# Designing a minibinder against a type II toxin-antitoxin system PemK/MazF family toxin

Target sequence: MTGSTALQQGDVVWAELPKRQPPGQEQHGRRPVVVVGLPQLHQQLPHRLVVVVPLTRTNLRGPLCPSLQAGAGGLPAESTALVHQVTAVDERRIVGSLGRLAGTEFEPIRQGLLKLFS

Starting binder: HEDLFDLLYSFMLKEKKENNMSDEEFQKAFGGLQIFFKALKGFFEEVKDKDRIIEVLIKIGENFMEENPDEVKSGKYPFNIKLMIKVLKKLKS

Computed backbone of the complex, before any changes:
Amino acid sequence: MTGSTALQQGDVVWAELPKRQPPGQEQHGRRPVVVVGLPQLHQQLPHRLVVVVPLTRTNLRGPLCPSLQAGAGGLPAESTALVHQVTAVDERRIVGSLGRLAGTEFEPIRQGLLKLFS
Amino acid sequence: HEDLFDLLYSFMLKEKKENNMSDEEFQKAFGGLQIFFKALKGFFEEVKDKDRIIEVLIKIGENFMEENPDEVKSGKYPFNIKLMIKVLKKLKS
């Protein structure tokens, strides 16, 4: 039983994102992300892929950039979810947990994902 | 939705036959779709427009390749995200 390490949708975690982020954003490879989907264990895949939405402290506004208040999911500061950067990461890149978003905090992220493709 | 997953699988089988894909190539493309689709299973419960679901899967795959080019090239994963995206784009049209 590994309950303290089991990822769930809405978890806010630290992830080491690849250096190939757009210029000017990758100097700190470790970023908070929101877990939006957990892959099922694939028999031939040695590690799970976790679907995440990265967070930033940059104030962006719009339906694809929902805002999260300081304290949400354990975040130390107000943050913005970059829904258009939804991606998958190897679970080994997840290096710590901050907490979990409440359903009302997660829902704008979910709705943003659904609106990416109008 | 099990129905959407079955539909995607049948379209991937059609693509396999039309392009003479090997079984190995097909399993790599299907493996990627299976992983990403199942990861978002609860996310899709309210979505009835399959094109929206297909677009989310395409976006995840594209961002994954952009952020992990060495890992994709190395064959570390038992799936082919480029082929998965190609098939998904055909399903949209």

Nothing here is measured in the lab: every structure and every outcome is a computed prediction.

## Helix 2 and the target loop beside it

Introducing phenylalanine in place of the binder's Ala39 is predicted to lower binding. The alanine nestles against the target's Gly37, Leu38 and Pro39, with a backbone hydrogen bond to Leu38. The variant has no reliable docked position, probably because a ring cannot fit so close to the main chain.

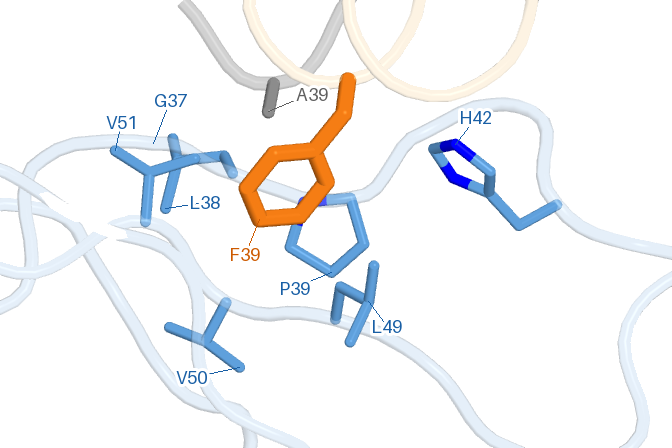
Phenylalanine in place of Ala39 near the target's Gly37, Leu38 and Pro39, with the old side chain gray, the new one orange and target residues blue. Each close-up shows one of several predicted models, with close polar atoms joined by dashes; the discussion ignores those that don't recur across predictions.

Aspartate in place of Lys38 is expected to strengthen the complex. The lysine only leans on the target's Gln40, whereas aspartate touches Pro39 and hydrogen-bonds to the Gln40 backbone. A short carboxylate is a natural partner for a loop's exposed amides, which may explain the gain. This becomes the running best.

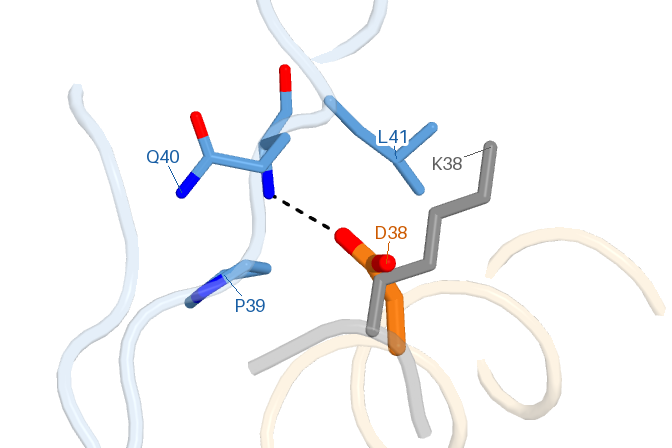
Aspartate in place of Lys38, beside the target's Pro39, Gln40 and Leu41.

## The faces of helices 2 and 3

For predicted binding, tyrosines in place of Phe44 and Phe64 are neutral. Ring 44 still meets the target's Phe117, while ring 64 keeps Ala88 and lets go of Leu49. Neither hydroxyl finds a partner, and the edits are dropped.

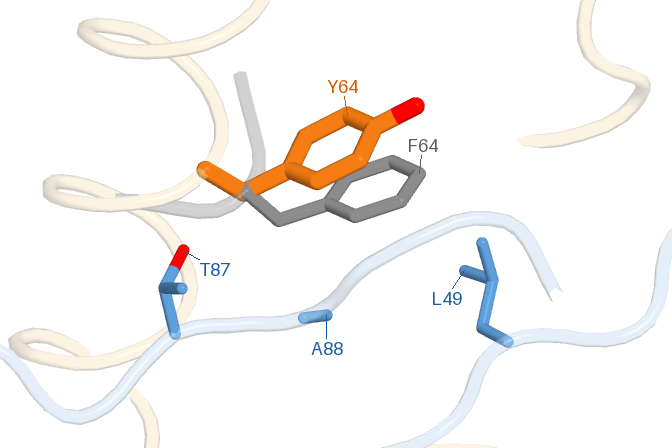
Tyrosine in place of Phe64, with the target's Leu49, Thr87 and Ala88.

Here is the call for serine in place of His1 and arginine in place of Lys59: predicted binding is flat. Position 1 has no lasting contact either way. Position 59 trades a hydrogen bond to the target's His84 backbone for packing against Leu116 and Phe117, apparently an even exchange. The running best stands.

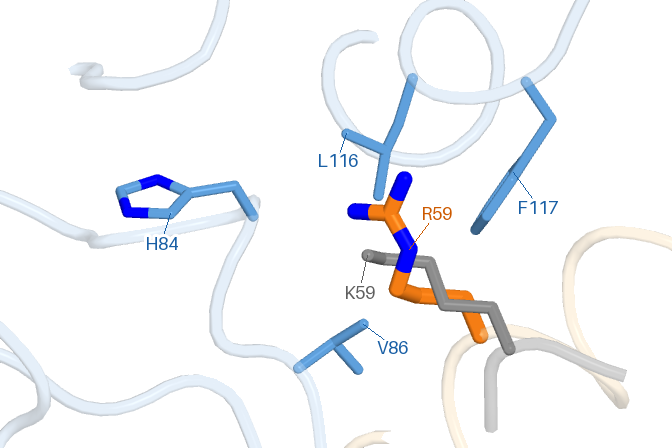
Arginine in place of Lys59, with the target's His84, Val86, Leu116 and Phe117.

Tyrosine in place of Ile60, set against the running best, is predicted to bind far more weakly. Isoleucine sits on the target's strand at Val86 and Thr87. With tyrosine no convincing complex forms, suggesting that a long, polar-tipped ring cannot be accommodated there.

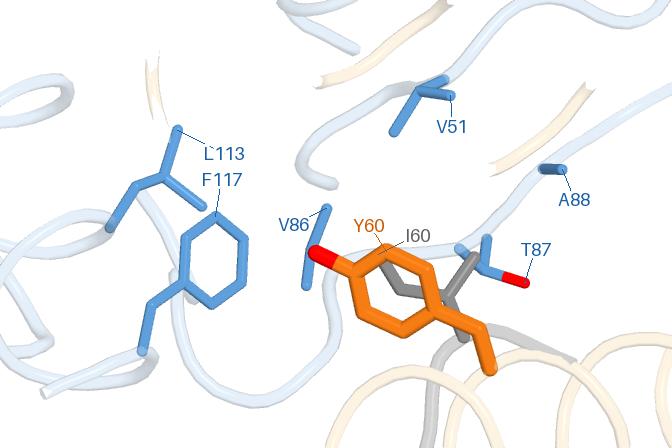
Tyrosine in place of Ile60, near the target's Val51, Val86 and Thr87.

Introducing tyrosine in place of Phe43 and aspartate in place of Glu67 is predicted to raise binding greatly. Tyr43 keeps the ring's contacts with the target's Arg110, Leu113, Leu114 and Phe117, and adds hydrogen bonds to Gln9 and the Val36 backbone. Where glutamate merely touched the target's Thr87, Asp67 hydrogen-bonds to it and forms a salt bridge with Arg20. Either edit could be responsible, and both are carried forward.

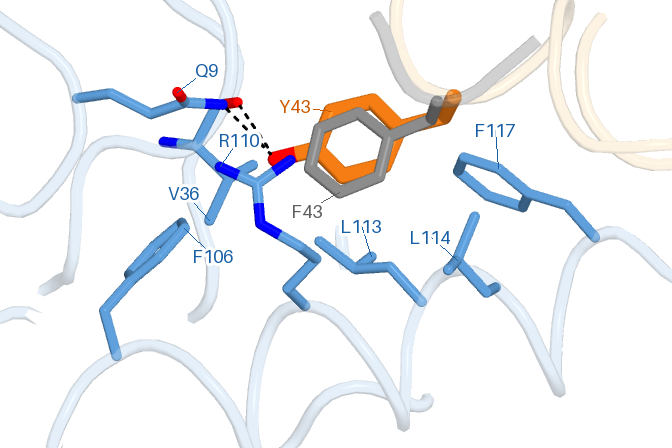
Tyrosine in place of Phe43, among the target's Gln9, Val36, Arg110, Leu113, Leu114 and Phe117.

Arginine in place of Tyr43 is expected to weaken the complex severely. Of the tyrosine's partners on the target, only Gln9 stays in touch, both hydrogen bonds vanish, and the binder shifts. A flexible cation seems a poor substitute for a ring in a largely hydrophobic site next to the target's Arg110.

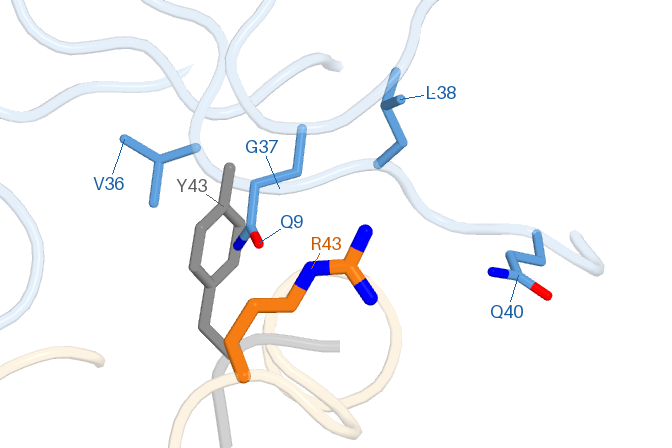
Arginine in place of Tyr43, with the old binder laid onto the new pose near the target's Gln9 and Val36.

For predicted binding, methionine in place of Ala39 with threonine in place of Val47 is strongly detrimental. Alanine had rested on the target's Leu38 and Pro39, and valine on Phe117; now the binder finds no dependable placement. Crowding at position 39 would fit the earlier phenylalanine result, though a more polar residue 47 may contribute.

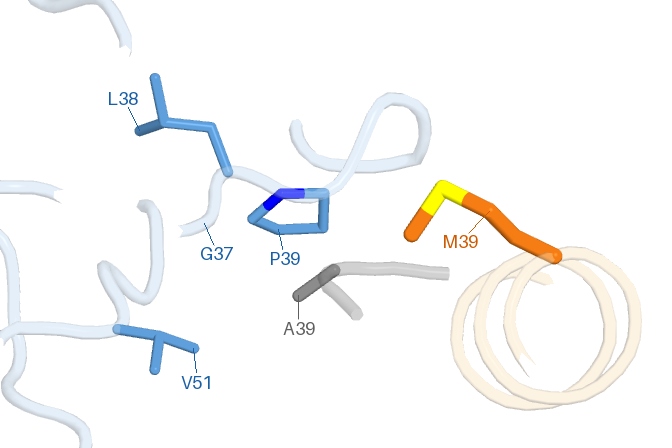
Methionine in place of Ala39, laid onto the earlier pose beside the target's Gly37, Leu38 and Pro39.

## The end of helix 3 and the polar contacts

The call for serine in place of Asn68 and leucine in place of Glu71 is that predicted binding is down. Asparagine hydrogen-bonds to the backbone of the target's Ala88 and Asp90, while serine only grazes Arg93. Leucine removes a like charge near Asp90 but forfeits the salt bridge to Arg93. The binder's Asp70 takes over that bridge, apparently without making up the loss.

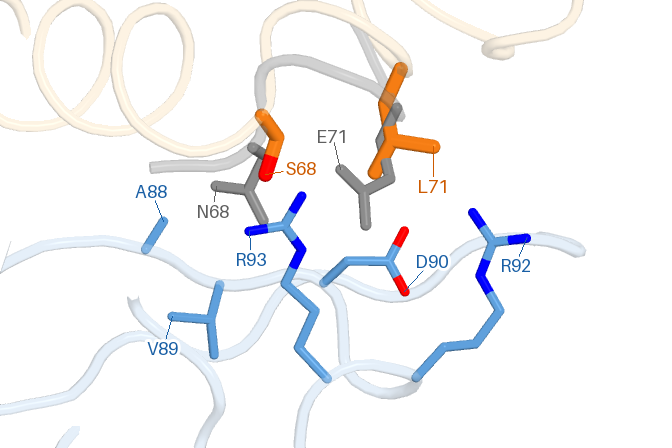
Serine in place of Asn68 and leucine in place of Glu71, by the target's Ala88, Asp90 and Arg93.

Asparagines in place of Glu66 and Asp67, compared with the running best, give weaker predicted binding. Residue 66 hardly reaches the target in either form. Asn67 keeps the aspartate's hydrogen bonds but loses the salt bridge to the target's Arg20, so the missing charge is the likeliest cause.

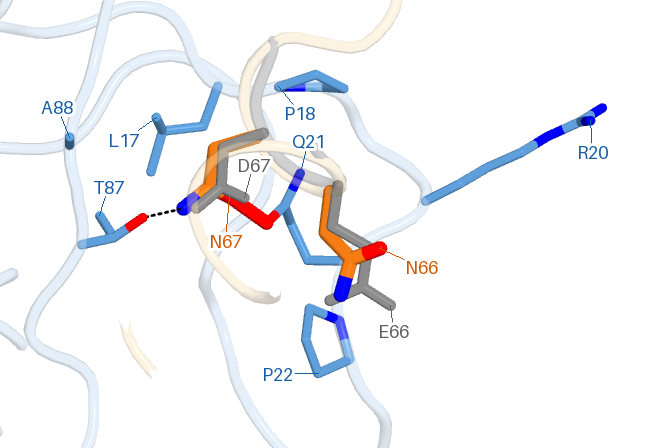
Asparagines in place of Glu66 and Asp67, near the target's Leu17, Pro18, Arg20 and Thr87.

Introducing glutamate in place of Asp38 and asparagine in place of Phe44 is predicted to lower binding sharply. Asp38 by now hydrogen-bonds to the backbone of both Gln40 and Leu41 on the target; glutamate, one carbon longer, makes neither bond. Asn44 also abandons the target's Phe117, so the blame cannot be divided.

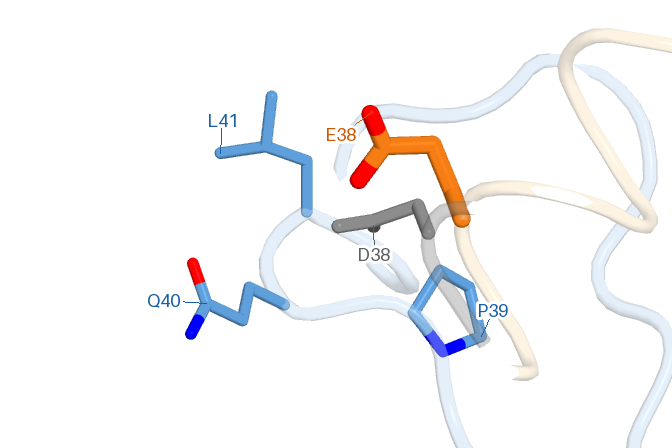
Glutamate in place of Asp38, beside the target's Pro39, Gln40 and Leu41.

Glutamate in place of Ile35 with methionine in place of Asp67 is expected to weaken the complex. Glu35 gains a hydrogen bond to the target's Leu49 backbone, but brings a charge into hydrophobic surroundings. Met67 touches the target's Leu17 and Thr87 with no salt bridge or hydrogen bonds. Both could cost something, and the running best stays.

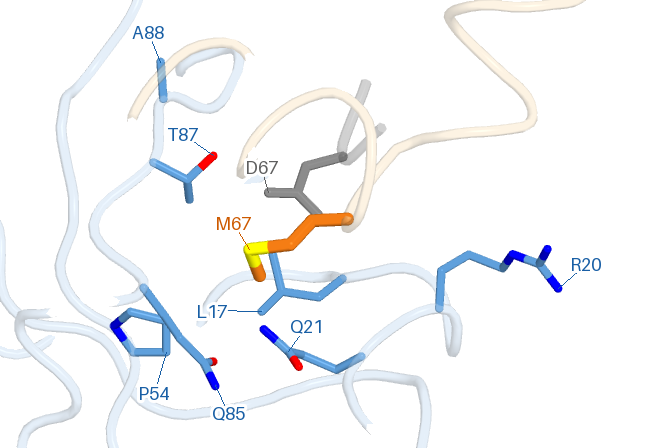
Methionine in place of Asp67, with the target's Leu17, Arg20 and Thr87.

## The rim and its neighboring anchors

For predicted binding, leucine in place of Gly31 with asparagine in place of Asp49 is beneficial. Leucine reaches the target's Gln44, where glycine had no stable contact, and may also steady helix 2. Residue 49 just brushes the target's Ser118 before and after, so contacts say little about its share. The pair becomes the running best.

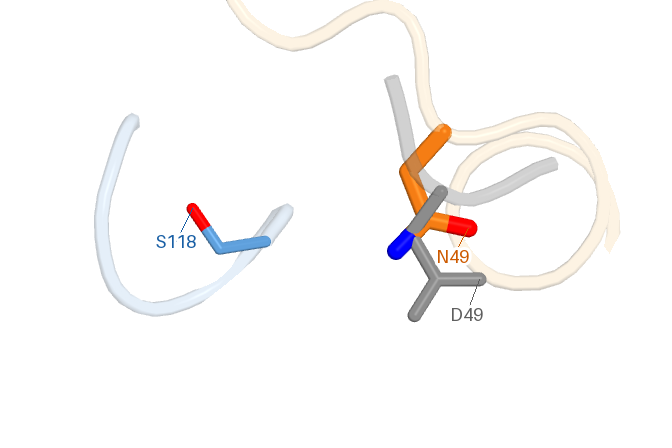
Asparagine in place of Asp49, near the target's Ser118.

With glycine in place of Arg52 and glutamate in place of Asn63, the call is that predicted binding is down. Arginine hydrogen-bonds to the backbone of the target's Leu116 and Ser118, whereas glycine scarcely meets Phe117. Glu63 exchanges a hydrogen bond to the target's Val86 backbone for one to Thr87, which the binder's Asp67 stops bonding. Either disruption could account for the drop.

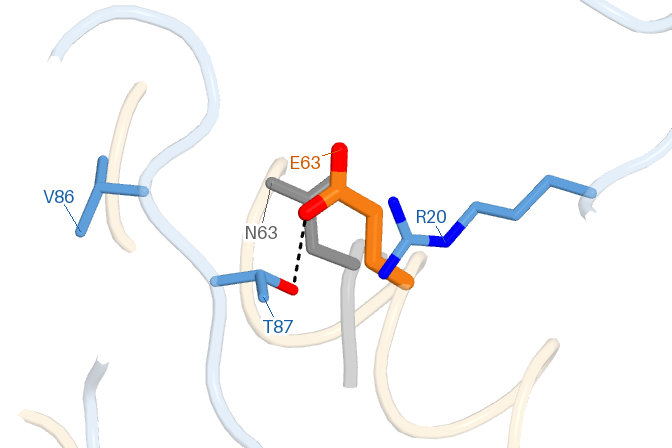
Glutamate in place of Asn63, with the target's Arg20, Val86 and Thr87.

Proline in place of Gly42 with aspartate in place of Lys48, against the running best, is predicted to be about equivalent. Neither original residue holds the target, and the replacements add only a glancing contact from proline to the target's Leu114. That probably explains the indifference, and neither edit is kept.

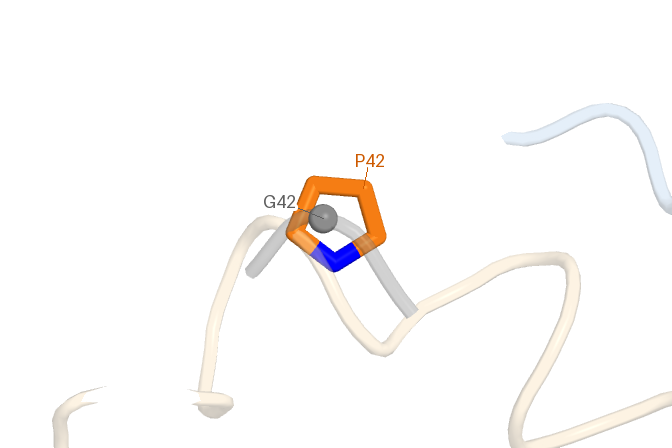
Proline in place of Gly42, with no target residue near enough to draw.

Introducing phenylalanine in place of Tyr43 and valine in place of Asn68 is predicted to lower binding greatly. The ring still lies on the target's Leu113, Leu114 and Phe117, but without a hydroxyl it cannot bond to Gln9 or Val36. Valine loses the asparagine's hydrogen bonds to the target's Ala88, Asp90 and Arg93. Packing alone seems insufficient, although the two losses cannot be separated.

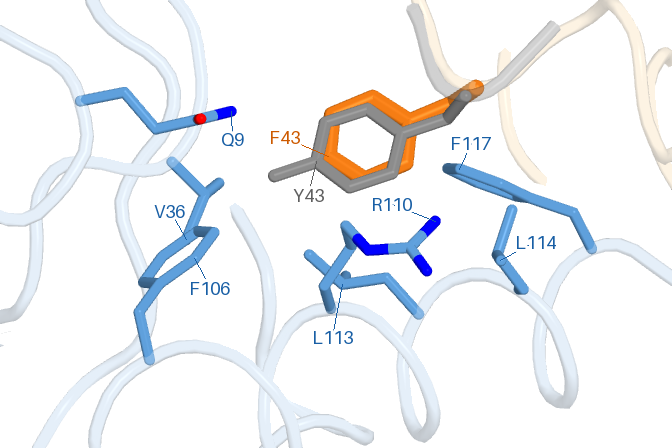
Phenylalanine in place of Tyr43, among the target's Gln9, Val36, Leu113, Leu114 and Phe117.

Tyrosine in place of Asp38 with lysine in place of Asn68 is expected to weaken the complex. Tyrosine only skims the target's Leu38, Pro39 and Gln40, and lysine makes no persistent contact. Both positions give up hydrogen bonds to the target's backbone, which plausibly depend on short polar side chains.

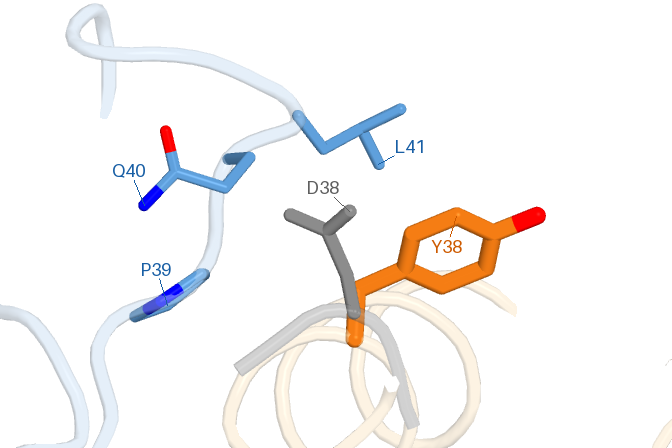
Tyrosine in place of Asp38, beside the target's Pro39, Gln40 and Leu41.

## The whole interface

The best design overall carries leucine in place of Gly31, aspartate in place of Lys38, tyrosine in place of Phe43, asparagine in place of Asp49 and aspartate in place of Glu67. Its interface is modelled with confidence, and its predicted binding is far better than that of the starting design.

Final binder: HEDLFDLLYSFMLKEKKENNMSDEEFQKAFLGLQIFFDALKGYFEEVKNKDRIIEVLIKIGENFMEDNPDEVKSGKYPFNIKLMIKVLKKLKS

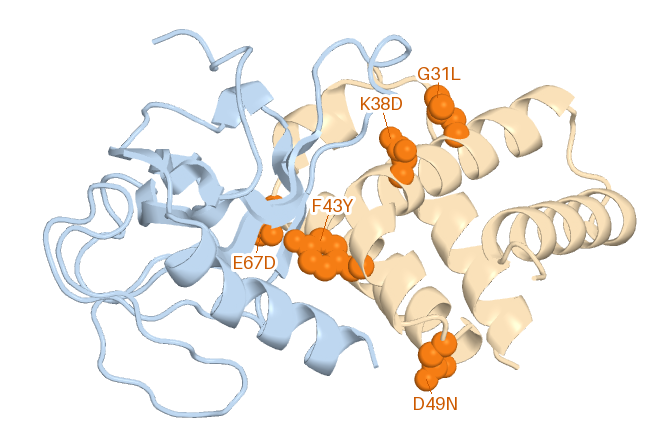
The final complex, with the target pale blue, the binder pale orange and the side chains changed from the start as orange spheres.

The predictions favor a close-fitting hydrophobic face held by well-placed polar groups. At binder position 43 they favor tyrosine, whose ring lies against the target's Leu113, Leu114 and Phe117 while its hydroxyl reaches Gln9 and Val36. Aspartate suits position 38, facing the backbone of the target's Gln40 and Leu41, and position 67, facing Arg20 and Thr87. The binder's Asn68 and Arg52 bond to more of the target's backbone and look worth keeping, though the evidence for them, as for Asp67, comes from paired edits.

Around these anchors, the models favor a small residue at binder position 39, a compact aliphatic one at 60 and an aromatic ring at 44 against the target's Phe117. They argue against bulk at 39 or 60, arginine at 43, loss of the negative charge at 67, and longer side chains at 38 or 68 that miss the target's backbone.